Fitting a nanobody to a BrnT family toxin

A tryptophan sits in a loop of our target, a BrnT family toxin from Betaproteobacteria, with a glutamate next door and hydrophobic strand residues nearby. What should a nanobody offer such a surface? Every structure and binding effect here is inferred by computation, not observed in an experiment.

Target sequence: MKYEFDPVKNASNIIKHGLSLEDAQWLEWETAYILEDTRKAYPERRYQALGLIEERLHMLVFCMPDSQTIRVISLRKANRREVKIYAENS

Starting nanobody: EVQLVESGGGLVQPGGSLRLSCAASGFNSFLYYMSWVRQAPGKGLEWIGRILLEIFITYNPSLKSLVTISRDNSKNTLYLQMNSLRAEDTATYYCARSKGGTYAYDYWGQGTTVTVSS

Predicted structure:
């Protein structure tokens, strides 16, 4: 499995959220809760993952260009509502 | 309404192969851990394996060489390919939806019966 990201989006994510998109590689997929991202009509299917990085819940937006690749779009710490959603589904 | 419907069971000779299907409806199974579980007559449940997306596939180590889990997301359907079947593989086979990454299942199918006769 491979992780990739757009360097421009990485720079934006660092400015906006203080996190490098590289950190998505540490997300615990085993316990993640995943939703399809239907907030907009994206050109590709996008997903939201609520998952732990170093015991802190994060929200990862990603897509899958192929079956072996996760393209990271954004990464931030989860908000209070998302923590509640995660707890209700784990 | 969430439903899981298994199919493809039946009678098969020892050494044979069989592919089971699990048709999901009422939710996008691609986004959930989905498991195959079997129960032989008079035995407890035995976990076979699970899949998340197309890439996070985990198998029971004792069954890993005998089974392959796959899916067709366009049909919201999972598959269990079983090869080199033996009498001890006679069981009812279920698919189940996990709560998160746990082995606590909130929805089950009705099961499909596989009989391996010598």
């Amino acid at each position: 499995m491979k992780y990739e990201f757009d360097p421009v989006k990485n720079a934006s994510n660092i400015i906006k959220h203080g996190l490098s998109l590289e950190d998505a590689q540490w997300l615990e997929w085993e316990t993640a809760y995943i939703l399809e991202d239907t907030r907009k009509a994206y050109p590709e299917r996008r997903y939201q993952a609520l998952g732990l990085i170093e015991e802190r819940l994060h929200m990862l937006v990603f897509c899958m260009p192929d079956s072996q690749t996760i393209r990271v779009i954004s990464l931030r710490k989860a908000n209070r509502r998302e923590v509640k959603i995660y707890a209700e589904n784990s | 309404e969430v439903q899981l419907v298994e199919s493809g069971g039946g009678l098969v000779q020892p050494g044979g192969s069989l592919r089971l299907s699990c048709a999901a409806s009422g939710f996008n199974s691609f986004l959930y851990y989905m498991s195959w579980v079997r129960q032989a007559p008079g035995k407890g449940l035995e976990w076979i394996g699970r899949i998340l997306l197309e890439i996070f596939i985990t198998y029971n180590p004792s069954l890993k060489s005998l089974v392959t889990i796959s899916r067709d997301n366009s049909k919201n359907t999972l598959y269990l390919q079983m090869n080199s079947l033996r009498a001890e593989d006679t069981a009812t086979y279920y698919c189940a939806r996990s709560k998160g990454g746990t082995y606590a299942y909130d929805y089950w199918g009705q099961g499909t019966t596989v009989t391996v006769s010598s």

Numbering runs sequentially along each chain, without an antibody numbering scheme. Edits are always to the binder, in its binding loops CDR1, CDR2 and CDR3. Each variant is made from, and compared with, the best design so far, the incumbent.

Would Ile55→Met/Phe56→Trp be a gain or a loss for binding to the target?

Prediction: A loss. In the starting CDR2, Ile55 lies against target Met1, Met64, Ser67 and Ile70, and Phe56 against target Met1 and Trp29. The longer and bulkier replacements may fit poorly, but the variant cannot be placed reliably, and neither edit can be singled out.

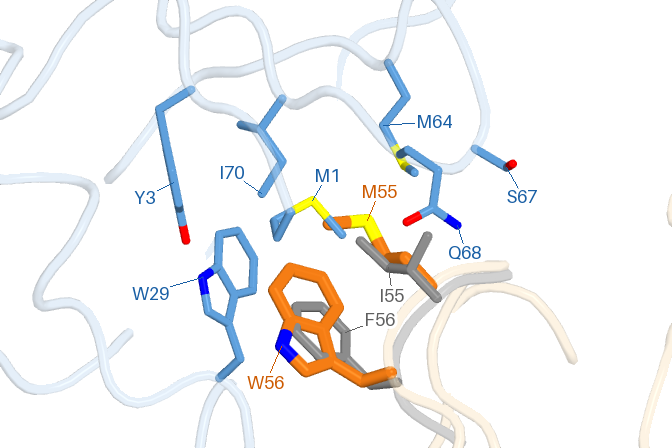
Ile55→Met/Phe56→Trp near target Met1, Trp29, Met64 and Ile70, with old side chains gray, new ones orange and target residues blue. Dashes in these pictures mark polar contacts in a single prediction; the discussion ignores those that don't recur across predictions.

Is binding better after Leu53→Lys, or not?

Prediction: No, it's worse. Leu53 in CDR2 rests on target Phe62 and Met64. The variant's pose is uncertain, but a charge would plausibly be costly to bury against these nonpolar side chains.

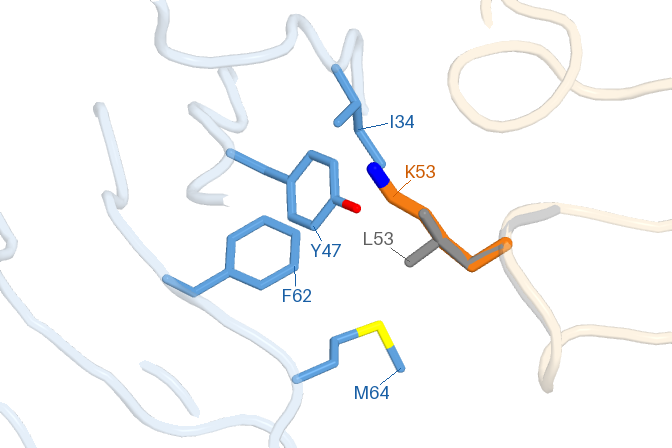
Leu53→Lys, laid onto the earlier design's pose, near target Ile34, Phe62 and Met64.

Should Tyr33→Trp be considered a gain-of-binding variant?

Prediction: Yes, it gains a great deal. The CDR1 tyrosine simply leans on target Glu30. Tryptophan lies against both Trp29 and Glu30 of the target and hydrogen-bonds to their backbone. Binder Leu52 also reaches target Trp29, and binder Gly101 gains a backbone hydrogen bond with target Glu30. The larger ring seems to seat this target loop more snugly. This variant becomes the incumbent.

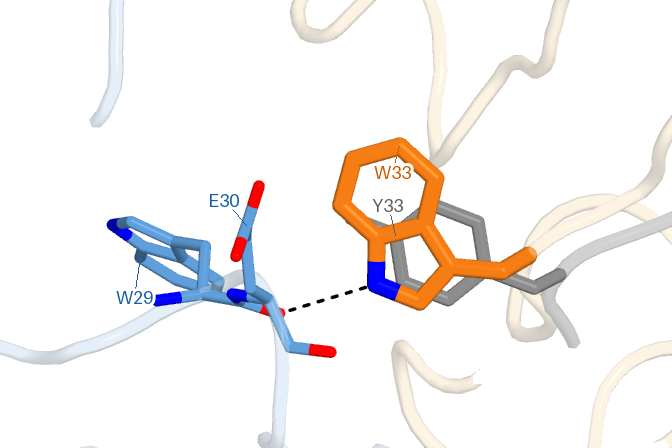
Tyr33→Trp beside target Trp29 and Glu30.

Would Leu53→Trp/Gly101→Arg be a gain or a loss?

Prediction: A large loss. Binder Leu53 nestles among target Ile34, Phe62 and Met64, while Gly101 in CDR3 bonds backbone to backbone with target Glu30. Both replacements are much bigger, so crowding is plausible, though there is no dependable pose to show it.

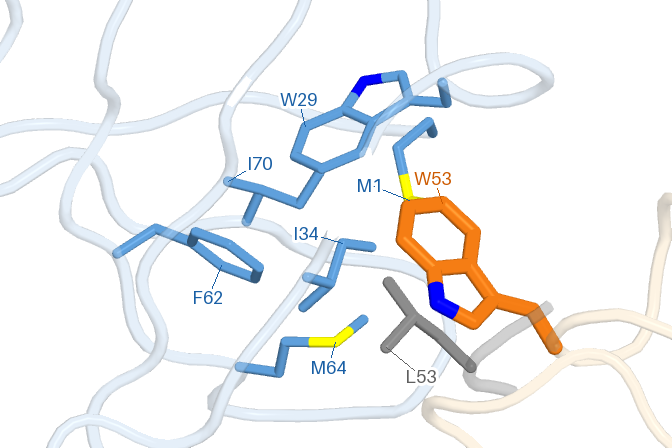
Leu53→Trp among target Trp29, Ile34, Phe62 and Met64.

Is binding better after Glu54→Ile/Lys99→His, or not?

Prediction: It's worse. Position 54 in CDR2 meets target Ser67 either way. In CDR3, Lys99 lies along target Asn89 and Ser90, whereas histidine only grazes Asn89. Binder Trp33 also loses its packing against target Trp29. Either lost contact could contribute.

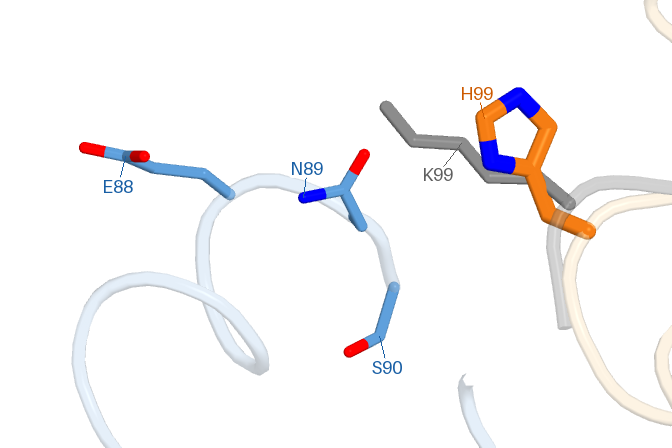
Lys99→His near target Glu88, Asn89 and Ser90.

Should Leu52→Phe count as a gain-of-binding variant?

Prediction: No, it loses heavily. Leu52 in CDR2 touches target Trp29 and Ile34. Phenylalanine is also hydrophobic, so its size and rigid, flat shape are the likely trouble, although the variant's placement is too uncertain to confirm that.

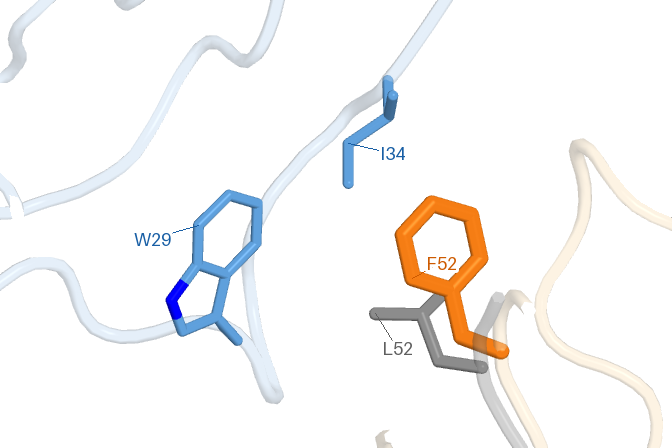
Leu52→Phe beside target Trp29 and Ile34.

Would Phe30→Leu/Phe56→Leu bring a gain or a loss in binding?

Prediction: A loss. Leu30 in CDR1 keeps the ring's partners, target Tyr47 and Met64. Leu56 keeps target Met1 and Trp29 but no longer reaches Ile70. Elsewhere, binder Leu53 picks up target Trp29, while binder Ile55 lets go of target Met64. The smaller side chains may cover this hydrophobic patch less fully.

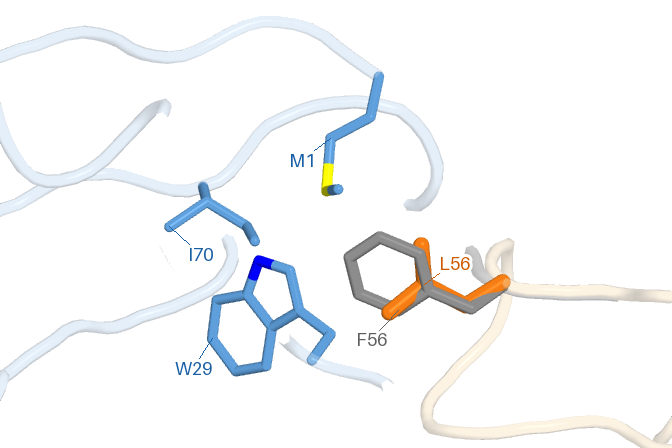
Phe56→Leu near target Met1, Trp29 and Ile70.

Is binding better after Glu54→Asp/Gly100→Pro, or not?

Prediction: Better, yes. The shorter Asp54 retains only a slight touch on target Ser67. In CDR3, Gly100 merely brushes target Glu30, whereas proline settles against the target's own Tyr33, on a strand. Binder Leu53, Thr102 and Tyr103 gain contact with target Trp29, Ser90 and Glu30, respectively. In exchange, binder Ile55 leaves target Ile70, and binder Gly101 loses its hydrogen bond to target Glu30. Proline may help by adding packing and stiffening the loop, but the edits are not tested separately. Both pass into the new incumbent.

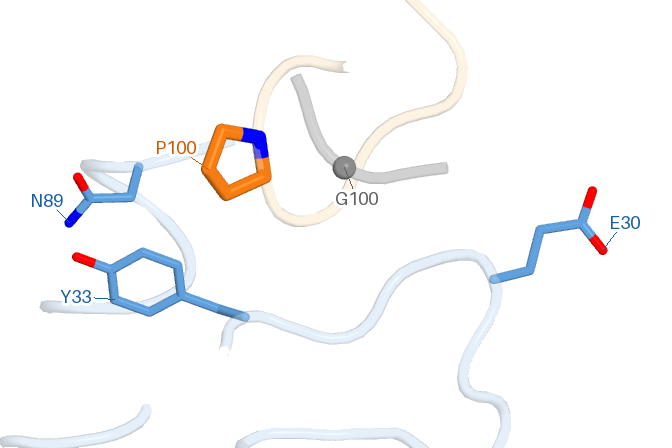
Gly100→Pro near target Glu30, Tyr33 and Asn89.

Should Leu31→Phe/Phe56→Val be considered a gain-of-binding variant?

Prediction: No, it loses a great deal. At position 31 in CDR1, phenylalanine keeps target Ile34 and Tyr47 but trades Leu35 for Glu36. Val56 holds only target Met1, giving up Trp29 and Ile70, and binder Leu53 also parts from Trp29. Shrinking position 56 again looks costly, though the other edit may share the blame.

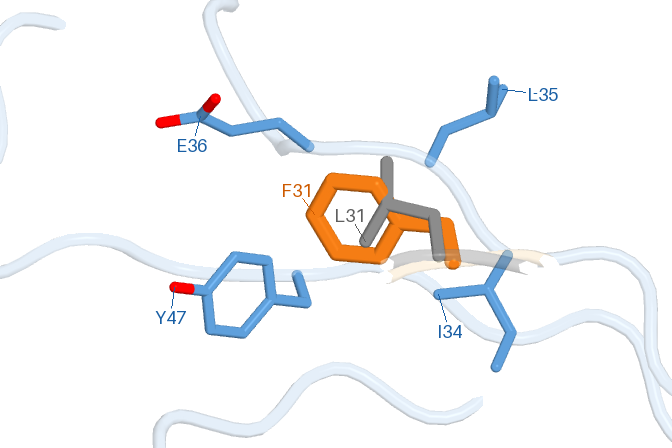
Leu31→Phe beside target Ile34, Leu35, Glu36 and Tyr47.

Would Phe30→Leu/Pro100→Asn be a gain or a loss for binding?

Prediction: A loss. Leu30 still meets target Tyr47 and Met64, and Asn100 still meets target Tyr33, so the direct contacts do not explain it. Farther off, binder Ile55 swaps target Gln68 for Ile70, and binder Tyr103 comes away from target Glu30.

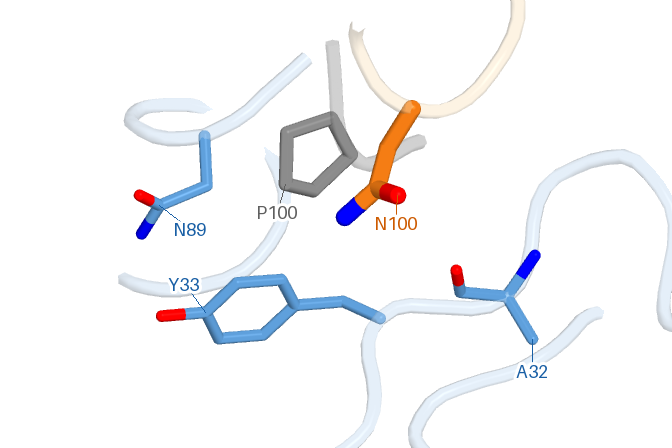
Pro100→Asn near target Ala32, Tyr33 and Asn89.

Is binding better after Ile55→Phe, or not?

Prediction: No, it's far worse. Ile55 fits among target Met1, Met64, Ser67, Gln68 and Thr69. Phenylalanine reaches target Ile70 but abandons Gln68 and Thr69. Meanwhile, binder Asp54 closes on target Ser67, and binder Tyr103 loses target Glu30. This spot seems to prefer a compact, branched shape to a broad ring.

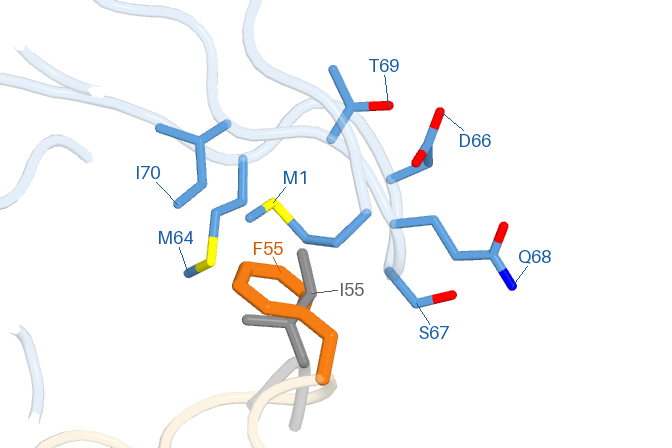
Ile55→Phe among target Met1, Met64, Ser67, Gln68, Thr69 and Ile70.

Should Trp33→Lys/Arg50→Asn count as a gain-of-binding variant?

Prediction: No, binding is about the same. Lys33 gives up tryptophan's backbone hydrogen bonds and its contact with target Trp29, but stays against target Glu30 and forms a salt bridge with it. Arg50 in CDR2 only skims that glutamate here, and asparagine finds no lasting partner. The new charge pair may offset what is lost. The incumbent stays.

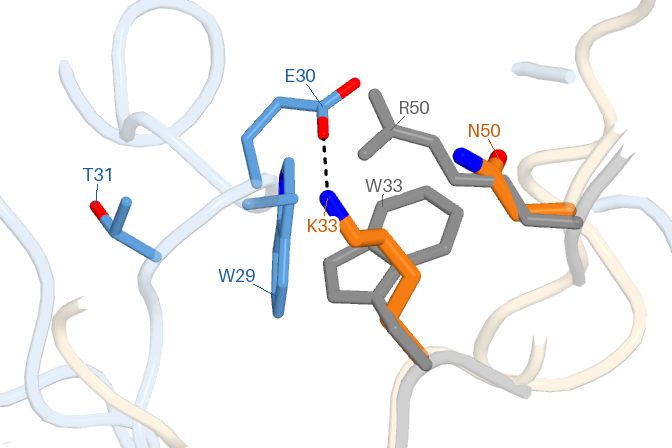
Trp33→Lys/Arg50→Asn beside target Trp29, Glu30 and Thr31.

Would Ile55→Glu be a gain or a loss?

Prediction: A large loss. Glutamate hydrogen-bonds to the backbone of target Met1 and still touches Met1 and Gln68, but sheds Met64, Ser67 and Thr69. Binder Tyr103 also loses target Thr31. The hydrogen bond probably cannot repay the lost packing and the cost of drawing a charge out of water.

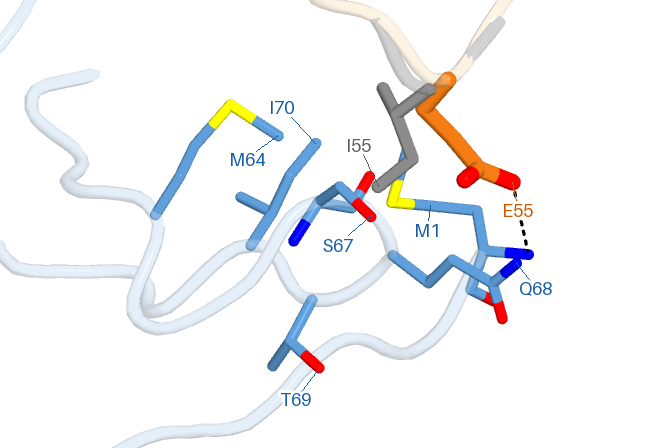
Ile55→Glu near target Met1, Met64, Ser67 and Gln68.

Is binding better after Tyr103→Gly, or not?

Prediction: Better, yes, and by a wide margin. Tyr103 in CDR3 rests on target Glu30 and Thr31, while glycine makes no persistent contact. The gains appear elsewhere: binder Lys99 hydrogen-bonds to the backbone of target Ser90, which binder Thr102 releases, and binder Ile55 regains target Ile70. Removing the ring may let CDR3 settle more comfortably, which suggests that a side chain can touch the target without helping. This variant becomes the incumbent.

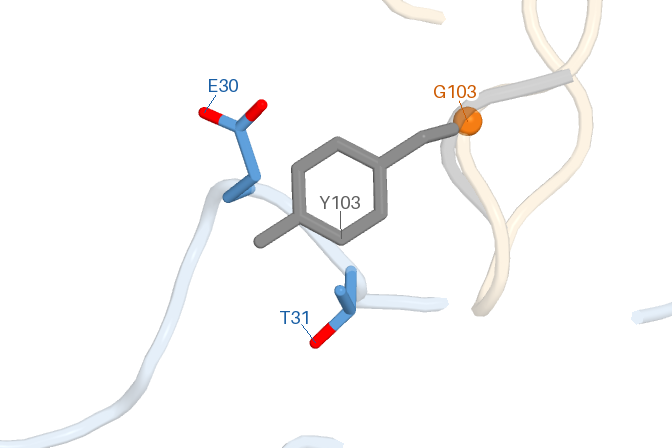
Tyr103→Gly beside target Glu30 and Thr31.

Should Leu31→Ile/Trp33→Tyr be considered a gain-of-binding variant?

Prediction: No, it loses binding. Ile31 keeps leucine's partners, target Ile34, Leu35 and Tyr47. Tyrosine at binder position 33 still touches target Glu30 but forfeits Trp29 and the backbone hydrogen bonds. That is the likelier cause, since it reverses an edit predicted to help on its own.

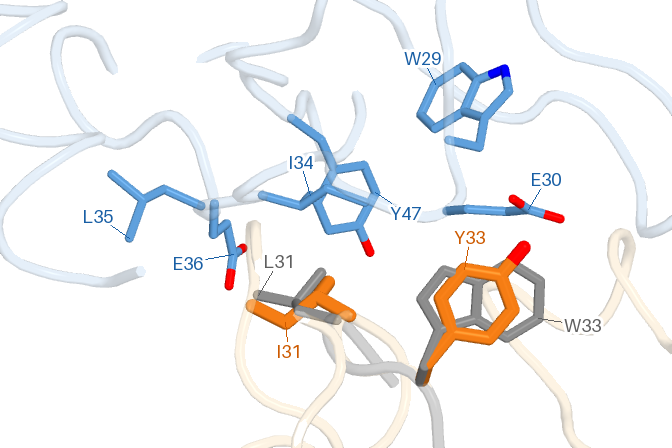
Leu31→Ile/Trp33→Tyr near target Trp29, Glu30, Ile34, Leu35 and Tyr47.

Would Pro100→Leu be a gain or a loss for binding to the target?

Prediction: A large loss. Proline sits against target Tyr33 and Asn89, whereas leucine spreads over target Thr31, Ala32, Tyr33 and Ser90. Binder Leu31 also gains target Glu36. However, binder Lys99 loses its hydrogen bond to target Ser90, and the backbone bond of binder Gly101 shifts from target Thr31 to Glu30. Broader contact apparently cannot replace the loop shape that proline supports.

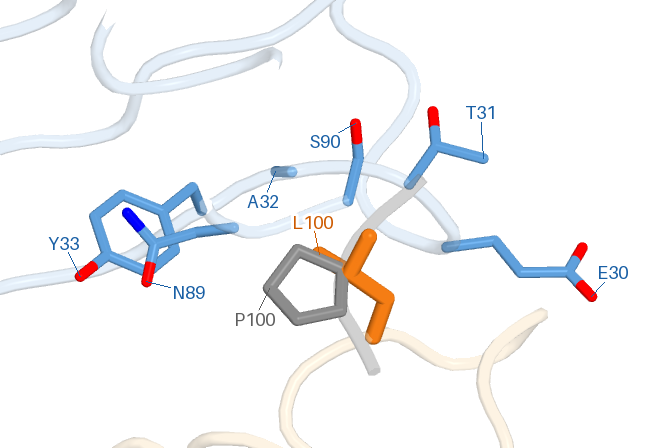
Pro100→Leu near target Thr31, Ala32, Tyr33, Asn89 and Ser90.

The best design overall therefore carries Tyr33→Trp/Glu54→Asp/Gly100→Pro/Tyr103→Gly. It is predicted to bind far better than the start, and its interface is modelled with confidence.

Final nanobody: EVQLVESGGGLVQPGGSLRLSCAASGFNSFLYWMSWVRQAPGKGLEWIGRILLDIFITYNPSLKSLVTISRDNSKNTLYLQMNSLRAEDTATYYCARSKPGTGAYDYWGQGTTVTVSS

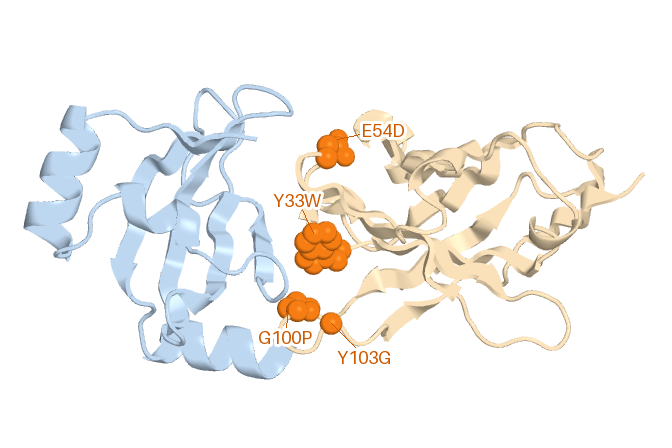
The whole final complex, with the target pale blue, the binder pale orange and the side chains that differ from the start as orange spheres.

So what does this target want from a binder? The predictions favor a closely fitted hydrophobic CDR2. Binder Leu52 and Leu53 cover target Trp29 and Ile34, with Leu53 extending to Phe62 and Met64. Branched Ile55 meets the target's Met1, Met64 and Ser67 to Ile70 stretch, and Phe56 spans target Met1, Trp29 and Ile70. In CDR1, Phe30 and Leu31 continue this nonpolar face around target Tyr47, though they, like Phe56, are tested only in paired edits.

At the target's Trp29 and Glu30, the predictions favor tryptophan over tyrosine in binder position 33, with a salt-bridging lysine, accompanied by Asn50, doing about as well. In CDR3 they favor a rigid proline at 100 and glycine at 103, an arrangement in which Lys99 and Gly101 hydrogen-bond to the target's backbone.

They argue against lysine at binder position 53, glutamate at 55, phenylalanine at 52 or 55, leucine at 100 and, less directly, a smaller side chain at 56. In these models, the fit of a side chain appears to matter more than its bulk or the number of neighbors it touches.